The target is a stretch of MbeB family mobilization protein from *Neisseria gonorrhoeae*, and the site is mostly helical. It poses a mixed chemical problem. Greasy residues (Ile4, Phe11, Ile22, Leu30, Leu33, Ile37, Leu41) are interspersed with charged ones (Glu12, Arg16, Glu23, Asp29, Arg34) and small or polar ones (Ala19, Thr26). A binder has to cover the greasy patches without leaving the charges unanswered.

Target sequence: MRKISDLAKTFEQTSRTEAASIEKQTKADLETLRKNINEALKQSEQKITADINARQLRMSKAVFKP

The binder is a small helical protein that meets this surface with two helices, called helix 1 and helix 2 below.

Starting design: SSEEEAEAEERDRAAARRIRALIKEAKDDIKILKKLGSGQSASLIRQAEAIIKRLRRLQRSQREAAKIRRKINRIINELAALVEALQ

Folding the sequences together gives this model.
């Protein structure tokens, strides 16, 4: 009885420890992913701004202004 | 004991909720990446999909561990009943 109960406790603790390690690593990977998504969004925003500025310059040159 | 079994079942339910929440987060990230459509989106989508696959493996592993725990508890309870019957 005591030996089977001790074995059950060891199994449960080992299983919880392994699961917690995987969960922690997965949370860290998710945080890294979000950081990379935010960087991709920032780069897209910068490209859009550059495209708008280039279009405005072209339009200024093409439109005869007073 | 019955109390320990109830606590283990509650821990299983709590872990299942956390894993489902993480899967949802990764799926929401994929939605954002599909709307973004940048050159990096495909690589980041693959990373999010790998995270989801790992989380689904974790779900399966925890379900199997719960099955093993319940089997061990059944054996312990059966042995305790036999010991009581011999007194």
């Amino acid at each position: 009885m005591r030996k089977i109960s001790d074995l059950a406790k060891t199994f449960e603790q080992t299983s919880r420890t392994e699961a917690a390690s995987i969960e922690k690593q997965t949370k860290a990977d998710l945080e890294t992913l979000r950081k990379n998504i935010n960087e991709a969004l920032k780069q897209s925003e910068q490209k859009i701004t550059a495209d708008i500025n280039a279009r405005q310059l072209r339009m200024s040159k093409a439109v005869f202004k007073p | 004991s019955s109390e320990e079994e109830a606590e283990a079942e509650e821990r299983d339910r709590a872990a299942a909720r956390r894993i489902r929440a993480l899967i949802k987060e990764a799926k929401d990230d994929i939605k954002i990446l599909k709307k973004l459509g940048s050159g990096q989106s495909a690589s980041l989508i693959r990373q999010a999909e790998a995270i989801i696959k790992r989380l689904r493996r974790l779900q399966r592993s925890q379900r199997e561990a719960a099955k093993i725990r319940r089997k061990i508890n059944r054996i312990i309870n059966e042995l305790a009943a036999l010991v009581e019957a011999l007194q």

The structures and the binding outcomes here all come from computation, not experiment, and may be mistaken. Each variant is compared with the working design, meaning the best one so far.

## Position 62: Gln to Ile

The mutation is p.Gln62Ile, on helix 2. In the working design, binder Gln62 packs against target Ala19. In the p.Gln62Ile variant, the binder's hold on the target is predicted to be weaker, so the working design stays as it is. Ile62 keeps only a marginal contact with Ala19. A likely reason is that isoleucine is shorter than glutamine and has no polar group to offer this mixed surface.

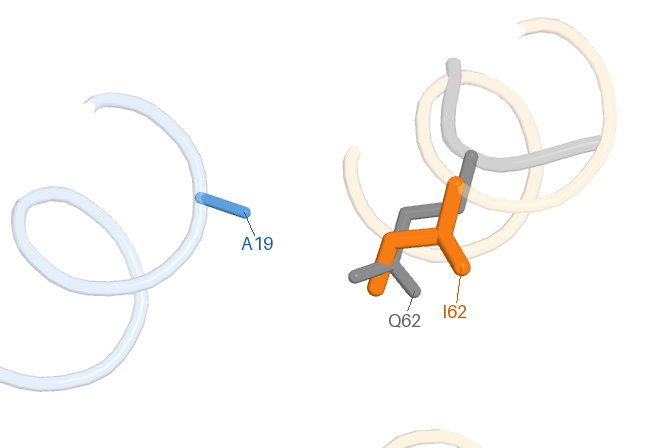
Binder p.Gln62Ile beside target Ala19, with the old side chain in gray, the new one in orange and the target residue in blue. Dashes in these pictures mark polar contacts in a single prediction; the discussion ignores those that don't recur across predictions.

## Position 8: Ala to Phe

The mutation is p.Ala8Phe, near the start of helix 1, where binder Ala8 makes only slight contact with target Glu12. The p.Ala8Phe variant is a drop: it is predicted to bind the target worse. Phe8 does pack more fully against Glu12, but a bulky, nonpolar ring probably gains little from a charged neighbor.

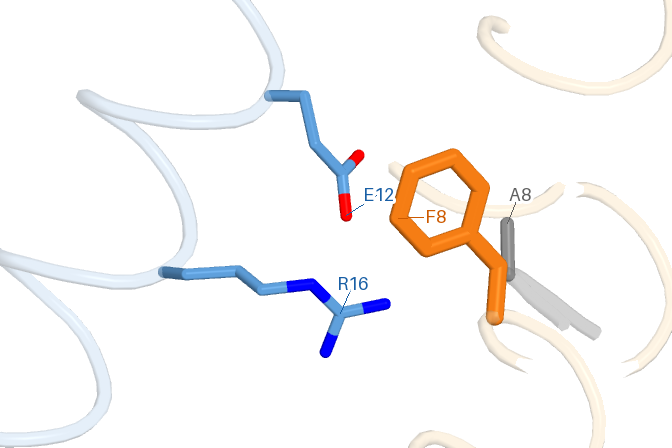
Binder p.Ala8Phe near target Glu12 and Arg16.

## Position 29: Asp to Glu

The mutation is p.Asp29Glu, on helix 1. Binder Asp29 packs against target Ile37. With p.Asp29Glu in place, the binder is expected to underperform the working design, which is kept. Yet Glu29 still packs on Ile37 and adds a salt bridge to target Arg34, while binder Glu25 and Ile76 pick up contacts with Arg34 and Ser5. The contacts do not explain the loss.

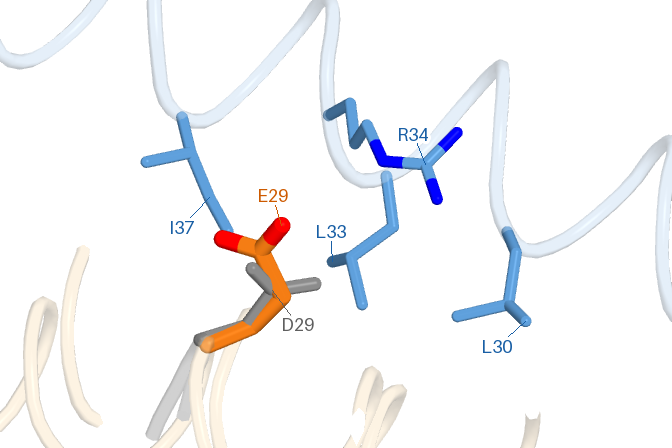
Binder p.Asp29Glu among target Leu30, Leu33, Arg34 and Ile37.

## Positions 71, 76 and 84 together

The mutations are p.Lys71Arg, p.Ile76Leu and p.Glu84Arg, all on helix 2. Only binder Ile76 has a steady target contact beforehand, with Ile4. In this triple variant, the binder's hold on the target is predicted to be weaker, and the working design is unchanged. Leu76 loses Ile4, and the other two positions still touch nothing steadily. Leucine's different branching may suit this spot less well, but the three mutations are not separated.

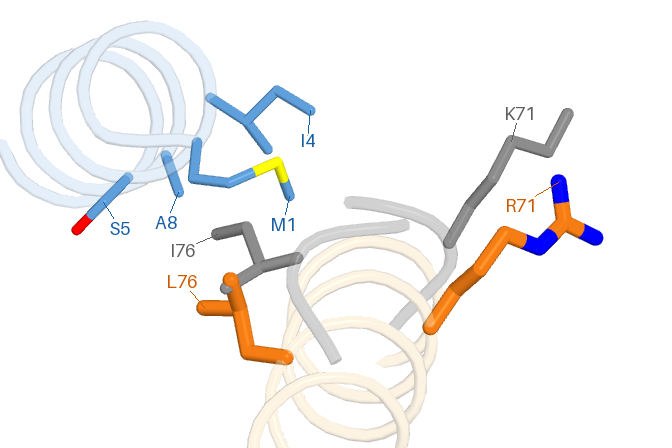
Binder p.Ile76Leu and p.Lys71Arg near target Met1, Ile4, Ser5 and Ala8.

## Positions 29, 33 and 48 together

The mutations are p.Asp29Glu, p.Leu33His and p.Ala48Ser. Binder Asp29 and Leu33, on helix 1, both pack on target Ile37; Ala48, on helix 2, lightly touches target Leu33. This variant is a clear drop, predicted to bind the target far worse. The model finds no reliable placement for it, so there are no new contacts to read. The fall is larger than for p.Asp29Glu alone. Swapping greasy Leu33 for polar histidine is a plausible contributor, though p.Ala48Ser could also matter.

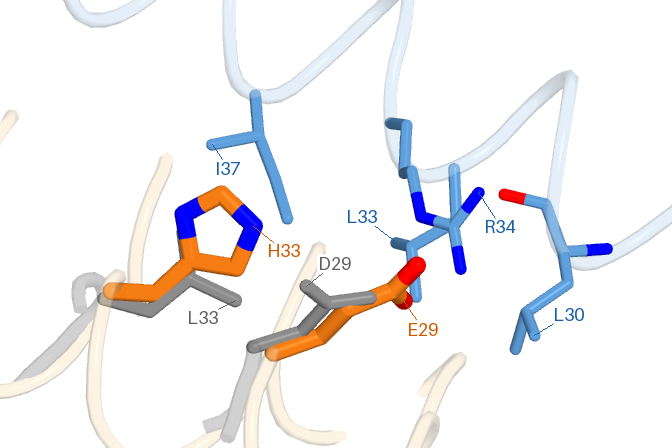
Binder p.Asp29Glu and p.Leu33His, laid onto the earlier design's pose, near target Leu30, Leu33, Arg34 and Ile37.

## Position 36: Leu to Pro

The mutation is p.Leu36Pro, on helix 1. Binder Leu36 packs on target Ala40 and Leu41. With p.Leu36Pro in place, the binder is predicted to fall far short of the working design, which carries on unaltered. No dependable pose remains. Proline disrupts helices, so the damage probably goes beyond the loss of one greasy side chain.

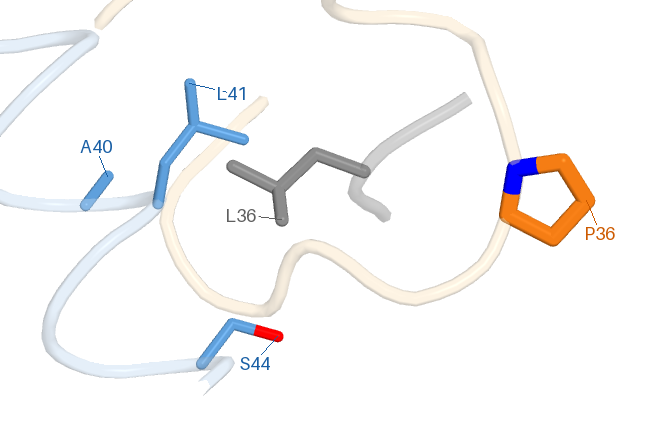
Binder p.Leu36Pro, laid onto the earlier design's pose, near target Ala40, Leu41 and Ser44.

## Position 69: Arg to Glu

The mutation is p.Arg69Glu, on helix 2, where binder Arg69 lightly touches target Phe11 and Glu12. In the p.Arg69Glu variant, the binder's hold on the target is predicted to be about the same, and the mutation is not carried forward. Glu69 packs on both residues and forms a salt bridge with target Arg16, but it also sits close to the like charge of Glu12. The gain and the cost may roughly cancel.

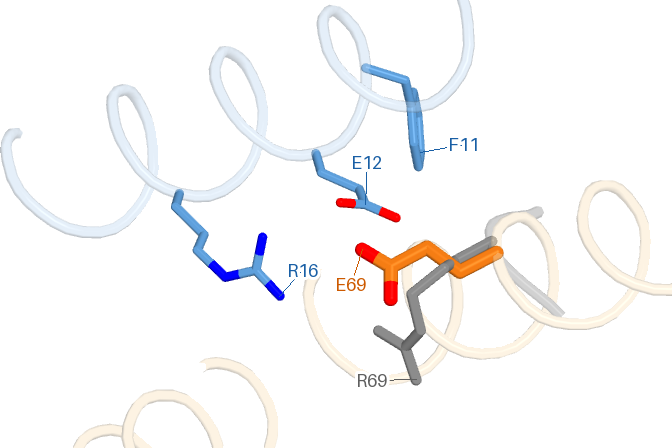
Binder p.Arg69Glu near target Phe11, Glu12 and Arg16.

## Positions 25, 33 and 79 together

The mutations are p.Glu25Lys, p.Leu33Phe and p.Leu79Asn. On helix 1, binder Glu25 packs on target Leu30 and pairs with Arg34, while Leu33 packs on Ile37. On helix 2, Leu79 packs on Met1. This variant is a drop, predicted to bind the target far worse, and its modelled pose is too uncertain to interpret. Lys25 would put a positive charge where a negative one faced Arg34, which may contribute, but the mutations cannot be told apart.

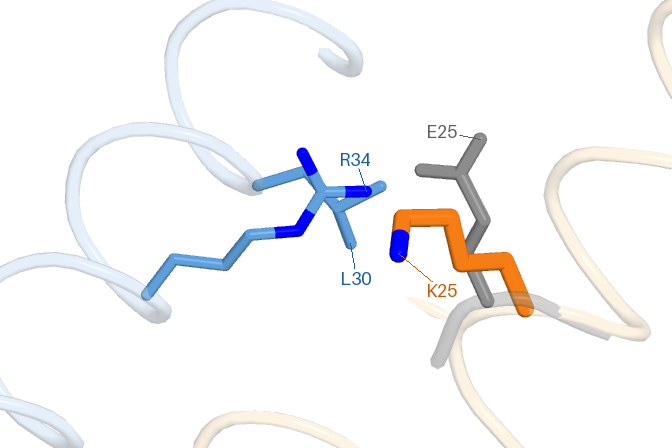
Binder p.Glu25Lys, laid onto the earlier design's pose, near target Leu30 and Arg34.

## Positions 11, 25 and 62 together

The mutations are p.Arg11Trp, p.Glu25Val and p.Gln62Ala. Binder Arg11 packs on target Arg16 despite their like charges, Glu25 packs on Leu30 and pairs with Arg34, and Gln62 packs on Ala19. With all three in place, the binder is predicted to underperform the working design, which is retained. Trp11 still packs on Arg16, and Val25 on Leu30 and Arg34, but the salt bridge is gone and Ala62 reaches nothing steadily. Those two losses may share the blame.

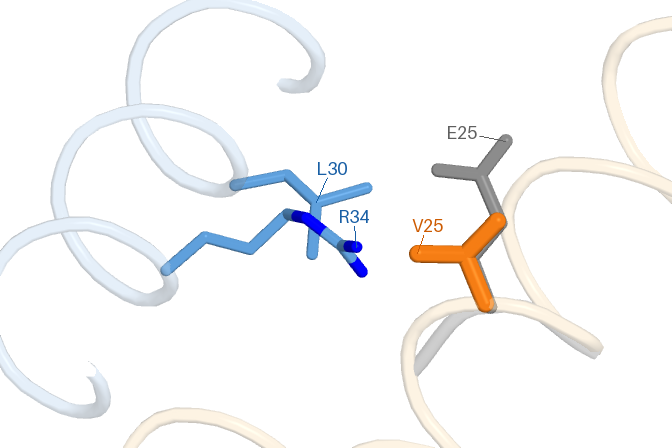
Binder p.Glu25Val near target Leu30 and Arg34.

## Position 55: Leu to Gly

The mutation is p.Leu55Gly, in the middle of helix 2, where binder Leu55 packs on target Thr26. In the p.Leu55Gly variant, the binder's hold on the target is predicted to be far weaker. The Thr26 contact disappears, as do those of binder Gln62, Ala65 and Ile76 with Ala19, Phe11 and Ile4; Arg69 gains one with Glu12. Glycine has no side chain to fill the space, and it probably also loosens the helix. The working design stands.

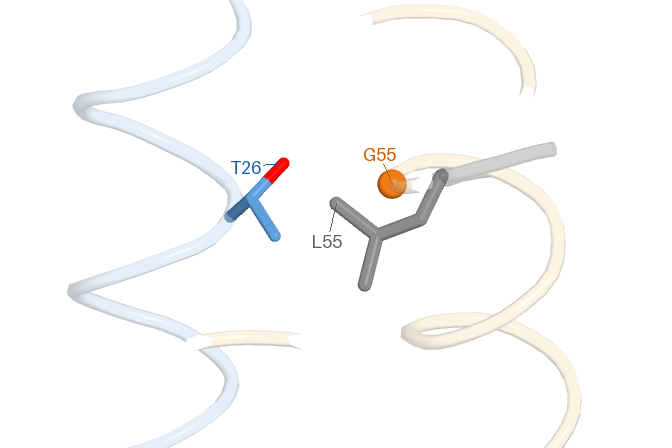
Binder p.Leu55Gly near target Thr26.

## Position 79: Leu to Val

The mutation is p.Leu79Val, toward the end of helix 2, where binder Leu79 packs on target Met1. The p.Leu79Val variant brings neither gain nor loss in predicted binding, and the leucine stays. Val79 keeps the Met1 contact, which fits the swap of one greasy side chain for a slightly smaller one.

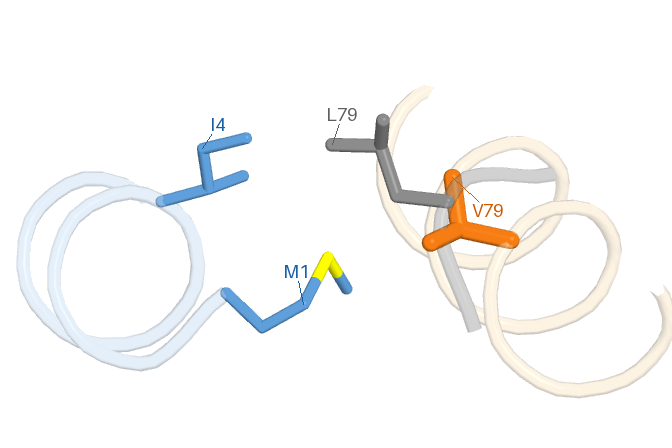
Binder p.Leu79Val near target Met1 and Ile4.

## Positions 26, 54 and 58 together

The mutations are p.Ala26Tyr, p.Arg54Thr and p.Leu58Tyr. Binder Ala26, on helix 1, lightly touches target Leu30. On helix 2, Arg54 packs on Ile22, hydrogen-bonds to Thr26 and pairs with Asp29, while Leu58 packs on Ala19 and Ile22. With these in place, the binder is predicted to do far worse than the working design, which is kept. The model cannot settle on a pose. Uncharged threonine cannot replace arginine's salt bridge, a likely part of the problem, though the two added tyrosines may matter as well.

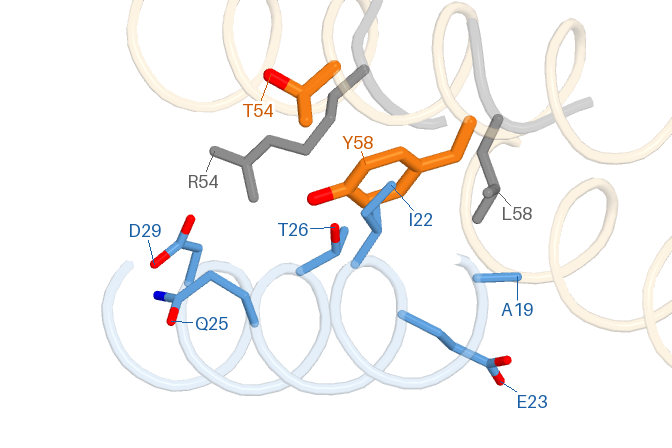
Binder p.Leu58Tyr and p.Arg54Thr, laid onto the earlier design's pose, near target Ala19, Ile22, Glu23, Gln25, Thr26 and Asp29.

## Positions 11, 36 and 55 together

The mutations are p.Arg11Leu, p.Leu36Val and p.Leu55Asn. Binder Arg11 packs on like-charged target Arg16, Leu36 on Ala40 and Leu41, and Leu55 on Thr26. In this variant, the binder's hold on the target is predicted to be essentially unchanged, so none of the three is carried forward. Leu11 still packs on Arg16, Val36 keeps Leu41 but not Ala40, and Asn55 adds a hydrogen bond to Thr26. Binder Leu22, Asp29 and Arg54 also gain contacts with Thr26, Leu33 and Gln25. Small gains and losses may offset one another.

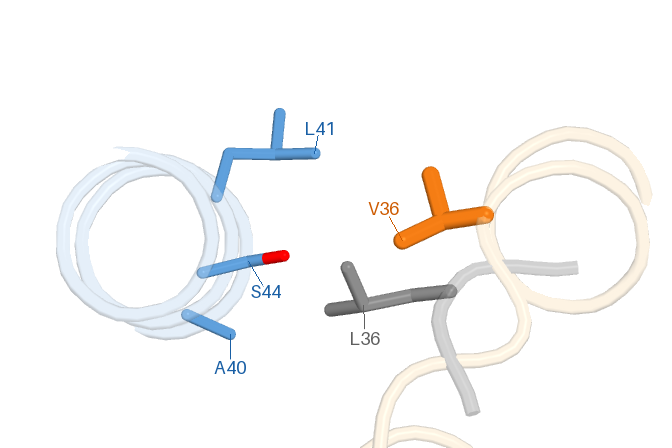
Binder p.Leu36Val near target Ala40, Leu41 and Ser44.

## Positions 40, 48 and 62 together

The mutations are p.Gln40Thr, p.Ala48Val and p.Gln62Tyr, all on helix 2. Binder Gln40 lightly touches target Asn36, Ala40 and Gln43, Ala48 lightly touches Leu33, and Gln62 packs on Ala19. This variant is a drop, predicted to bind the target far worse, with no trustworthy pose. Tyr62 is much bulkier than glutamine and may crowd the surface, but the mutations are not isolated. The working design is still the starting sequence.

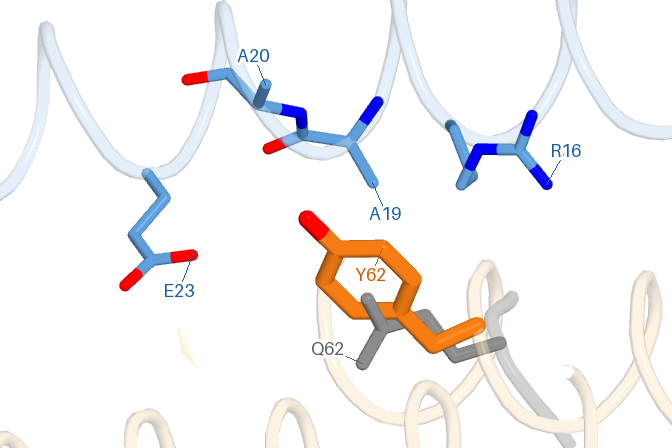
Binder p.Gln62Tyr, laid onto the earlier design's pose, near target Arg16, Ala19, Ala20 and Glu23.

## Position 65: Ala to Asn

The mutation is p.Ala65Asn, on helix 2, where binder Ala65 packs on target Phe11. With p.Ala65Asn in place, the binder is predicted to outperform the working design, and Asn65 is carried forward. Asn65 still packs on Phe11, and binder Gln40 gains a hydrogen bond to target Gln43. Asparagine is larger and more polar than alanine, which may suit this mixed surface, but the contacts only partly explain the gain.

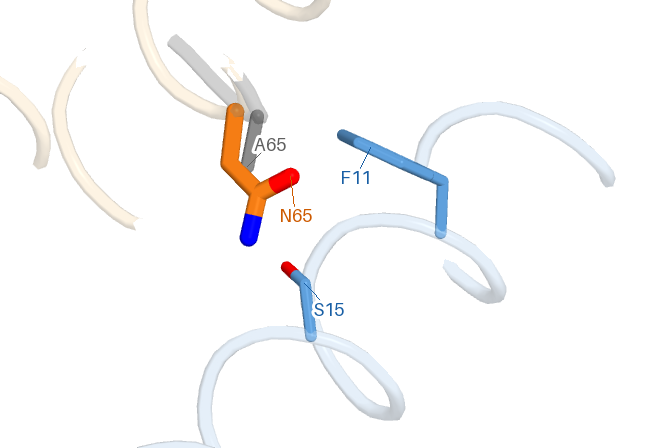
Binder p.Ala65Asn near target Phe11 and Ser15.

## Position 74: Arg to Lys

The mutation is p.Arg74Lys, on helix 2, at a position with no steady target contact. In the p.Arg74Lys variant, the binder's hold on the target is predicted to be about the same, and Arg74 stays. Lys74 touches nothing steadily either. Elsewhere, binder Leu22 gains target Leu30 and Gln40 loses its hydrogen bond to Gln43. A swap that keeps the positive charge, away from the interface, would be expected to matter little.

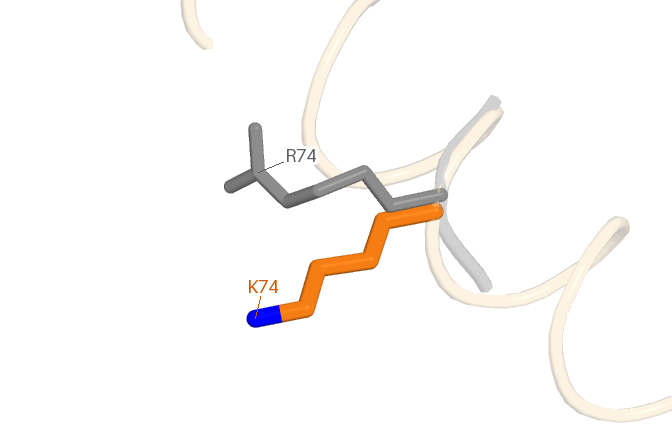
Binder p.Arg74Lys, with no target residue close enough to be drawn.

## Position 12: Asp to Glu

The mutation is p.Asp12Glu, on helix 1, where binder Asp12 forms a salt bridge with target Arg16. The p.Asp12Glu variant is a drop, predicted to bind the target worse, and Asp12 is kept. Glu12 makes no steady contact. The binder also loses the hydrogen bond from the Ala8 backbone to Arg16, and the contacts of Glu25 with Leu30 and Leu58 with Glu23. Leu22 gains Leu30, and Asn65 a hydrogen bond to Ser15. The charge is the same, so the longer side chain is the likely culprit.

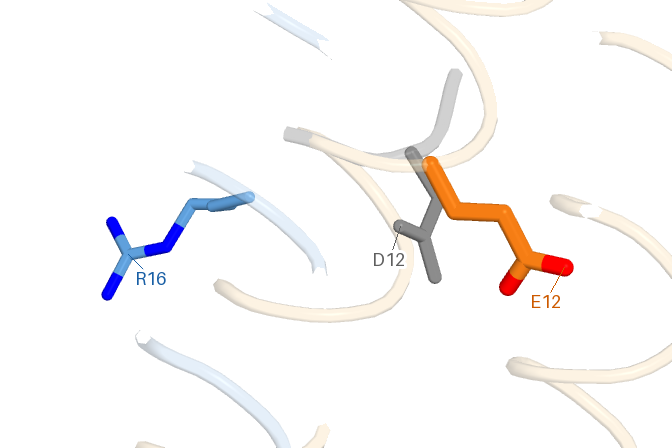
Binder p.Asp12Glu near target Arg16.

## Position 42: Ala to Lys

The mutation is p.Ala42Lys, near the start of helix 2, where binder Ala42 has no steady target contact. With p.Ala42Lys in place, the binder is predicted to match the working design, which keeps its alanine. Lys42 makes no steady contact either, consistent with a position outside the interface.

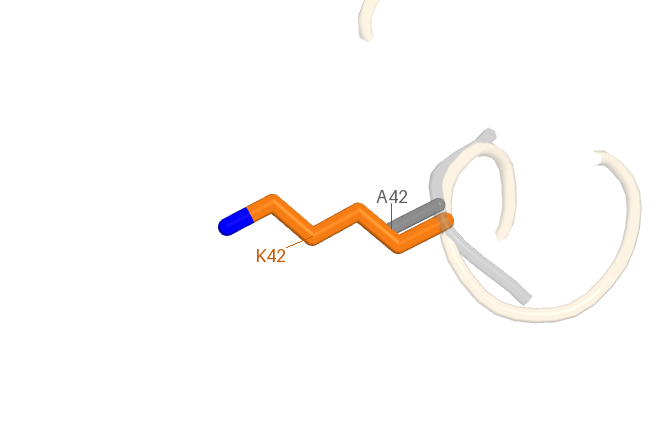
Binder p.Ala42Lys, with no target residue close enough to be drawn.

## Positions 11, 29 and 55 together

The mutations are p.Arg11Leu, p.Asp29Tyr and p.Leu55Gln. In the working design, binder Arg11 pairs with target Glu12 and packs on like-charged Arg16, Asp29 pairs with Arg34 and packs on Ile37, and Leu55 packs on Thr26. In this variant, the binder's hold on the target is predicted to be stronger, and all three mutations are carried forward. Tyr29 packs on Leu30, Leu33, Arg34 and Ile37, Leu11 keeps Arg16, and Gln55 adds a hydrogen bond to Thr26. Binder Leu22 gains Thr26 and Leu30, and Arg54 gains Gln25; the salt bridge from Glu25 to Arg34 and the contacts of Leu58 with Glu23 and Gln62 with Ala19 are lost. Tyr29's broad aromatic surface is a plausible main source of the gain, but no variant tests it alone.

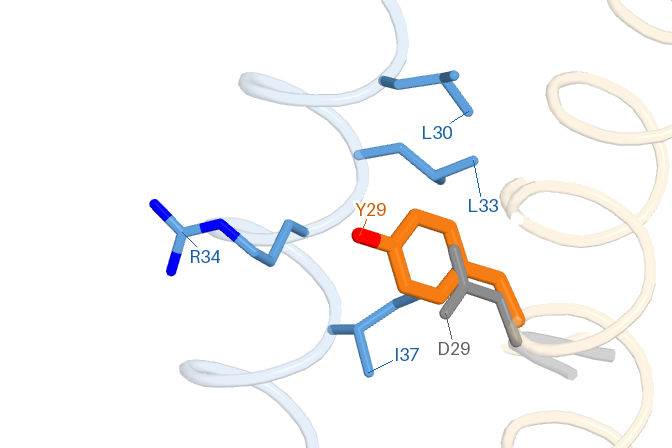
Binder p.Asp29Tyr among target Leu30, Leu33, Arg34 and Ile37.

## The final design

The best design overall is this last one, with Leu11, Tyr29, Gln55 and Asn65. It is predicted to bind far better than the starting design.

Final design: SSEEEAEAEELDRAAARRIRALIKEAKDYIKILKKLGSGQSASLIRQAEAIIKRQRRLQRSQRENAKIRRKINRIINELAALVEALQ

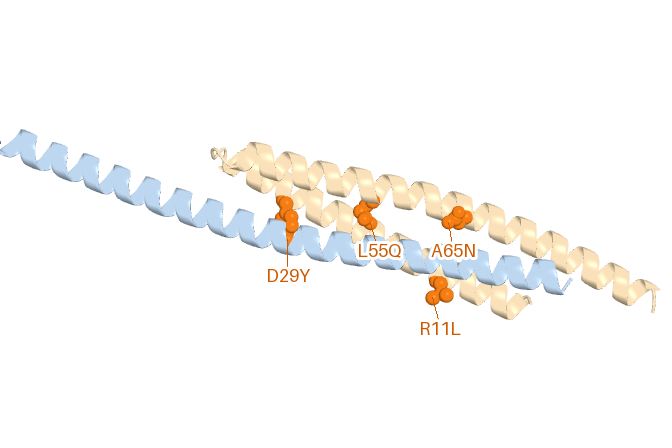
The whole final complex, with the target in pale blue, the binder in pale orange and the side chains that differ from the start as orange spheres.

## What this target wants from a binder

The predictions favor a greasy strip on helix 1 facing target Leu30 to Leu41. Binder Leu33 and Leu36 serve it, and Tyr29 appears to extend it. Proline at 36 is strongly disfavored, while valine there is tolerated in a mixed variant. Both replacements at 33 sit in variants that fare far worse, so leucine is the safer choice, though neither was tested alone. At 29, glutamate is disfavored even though it gains a salt bridge.

Charges need matching partners. Asp12 suits target Arg16 better than the longer glutamate does. Arg54 answers Asp29, and the one variant that removes it fares far worse, though alongside other mutations. The salt bridge from Glu25 to Arg34 looks helpful but not essential, since the final design does without it.

Along the middle of helix 2, polar side chains that still pack do well. Position 55 needs a real side chain near Thr26: glycine is strongly disfavored, while asparagine and glutamine are accepted in combination. Asparagine at 65 is favored on its own. Glutamine at 62 is best left alone: isoleucine is worse, and alanine and tyrosine appear only in losing combinations.

Toward the end of helix 2, positions 76 and 79 call for greasy side chains near Ile4 and Met1. Valine works as well as leucine at 79, and isoleucine looks preferable at 76, though leucine there was tried only in company. Positions 42 and 74 lie outside the interface and offer little to gain.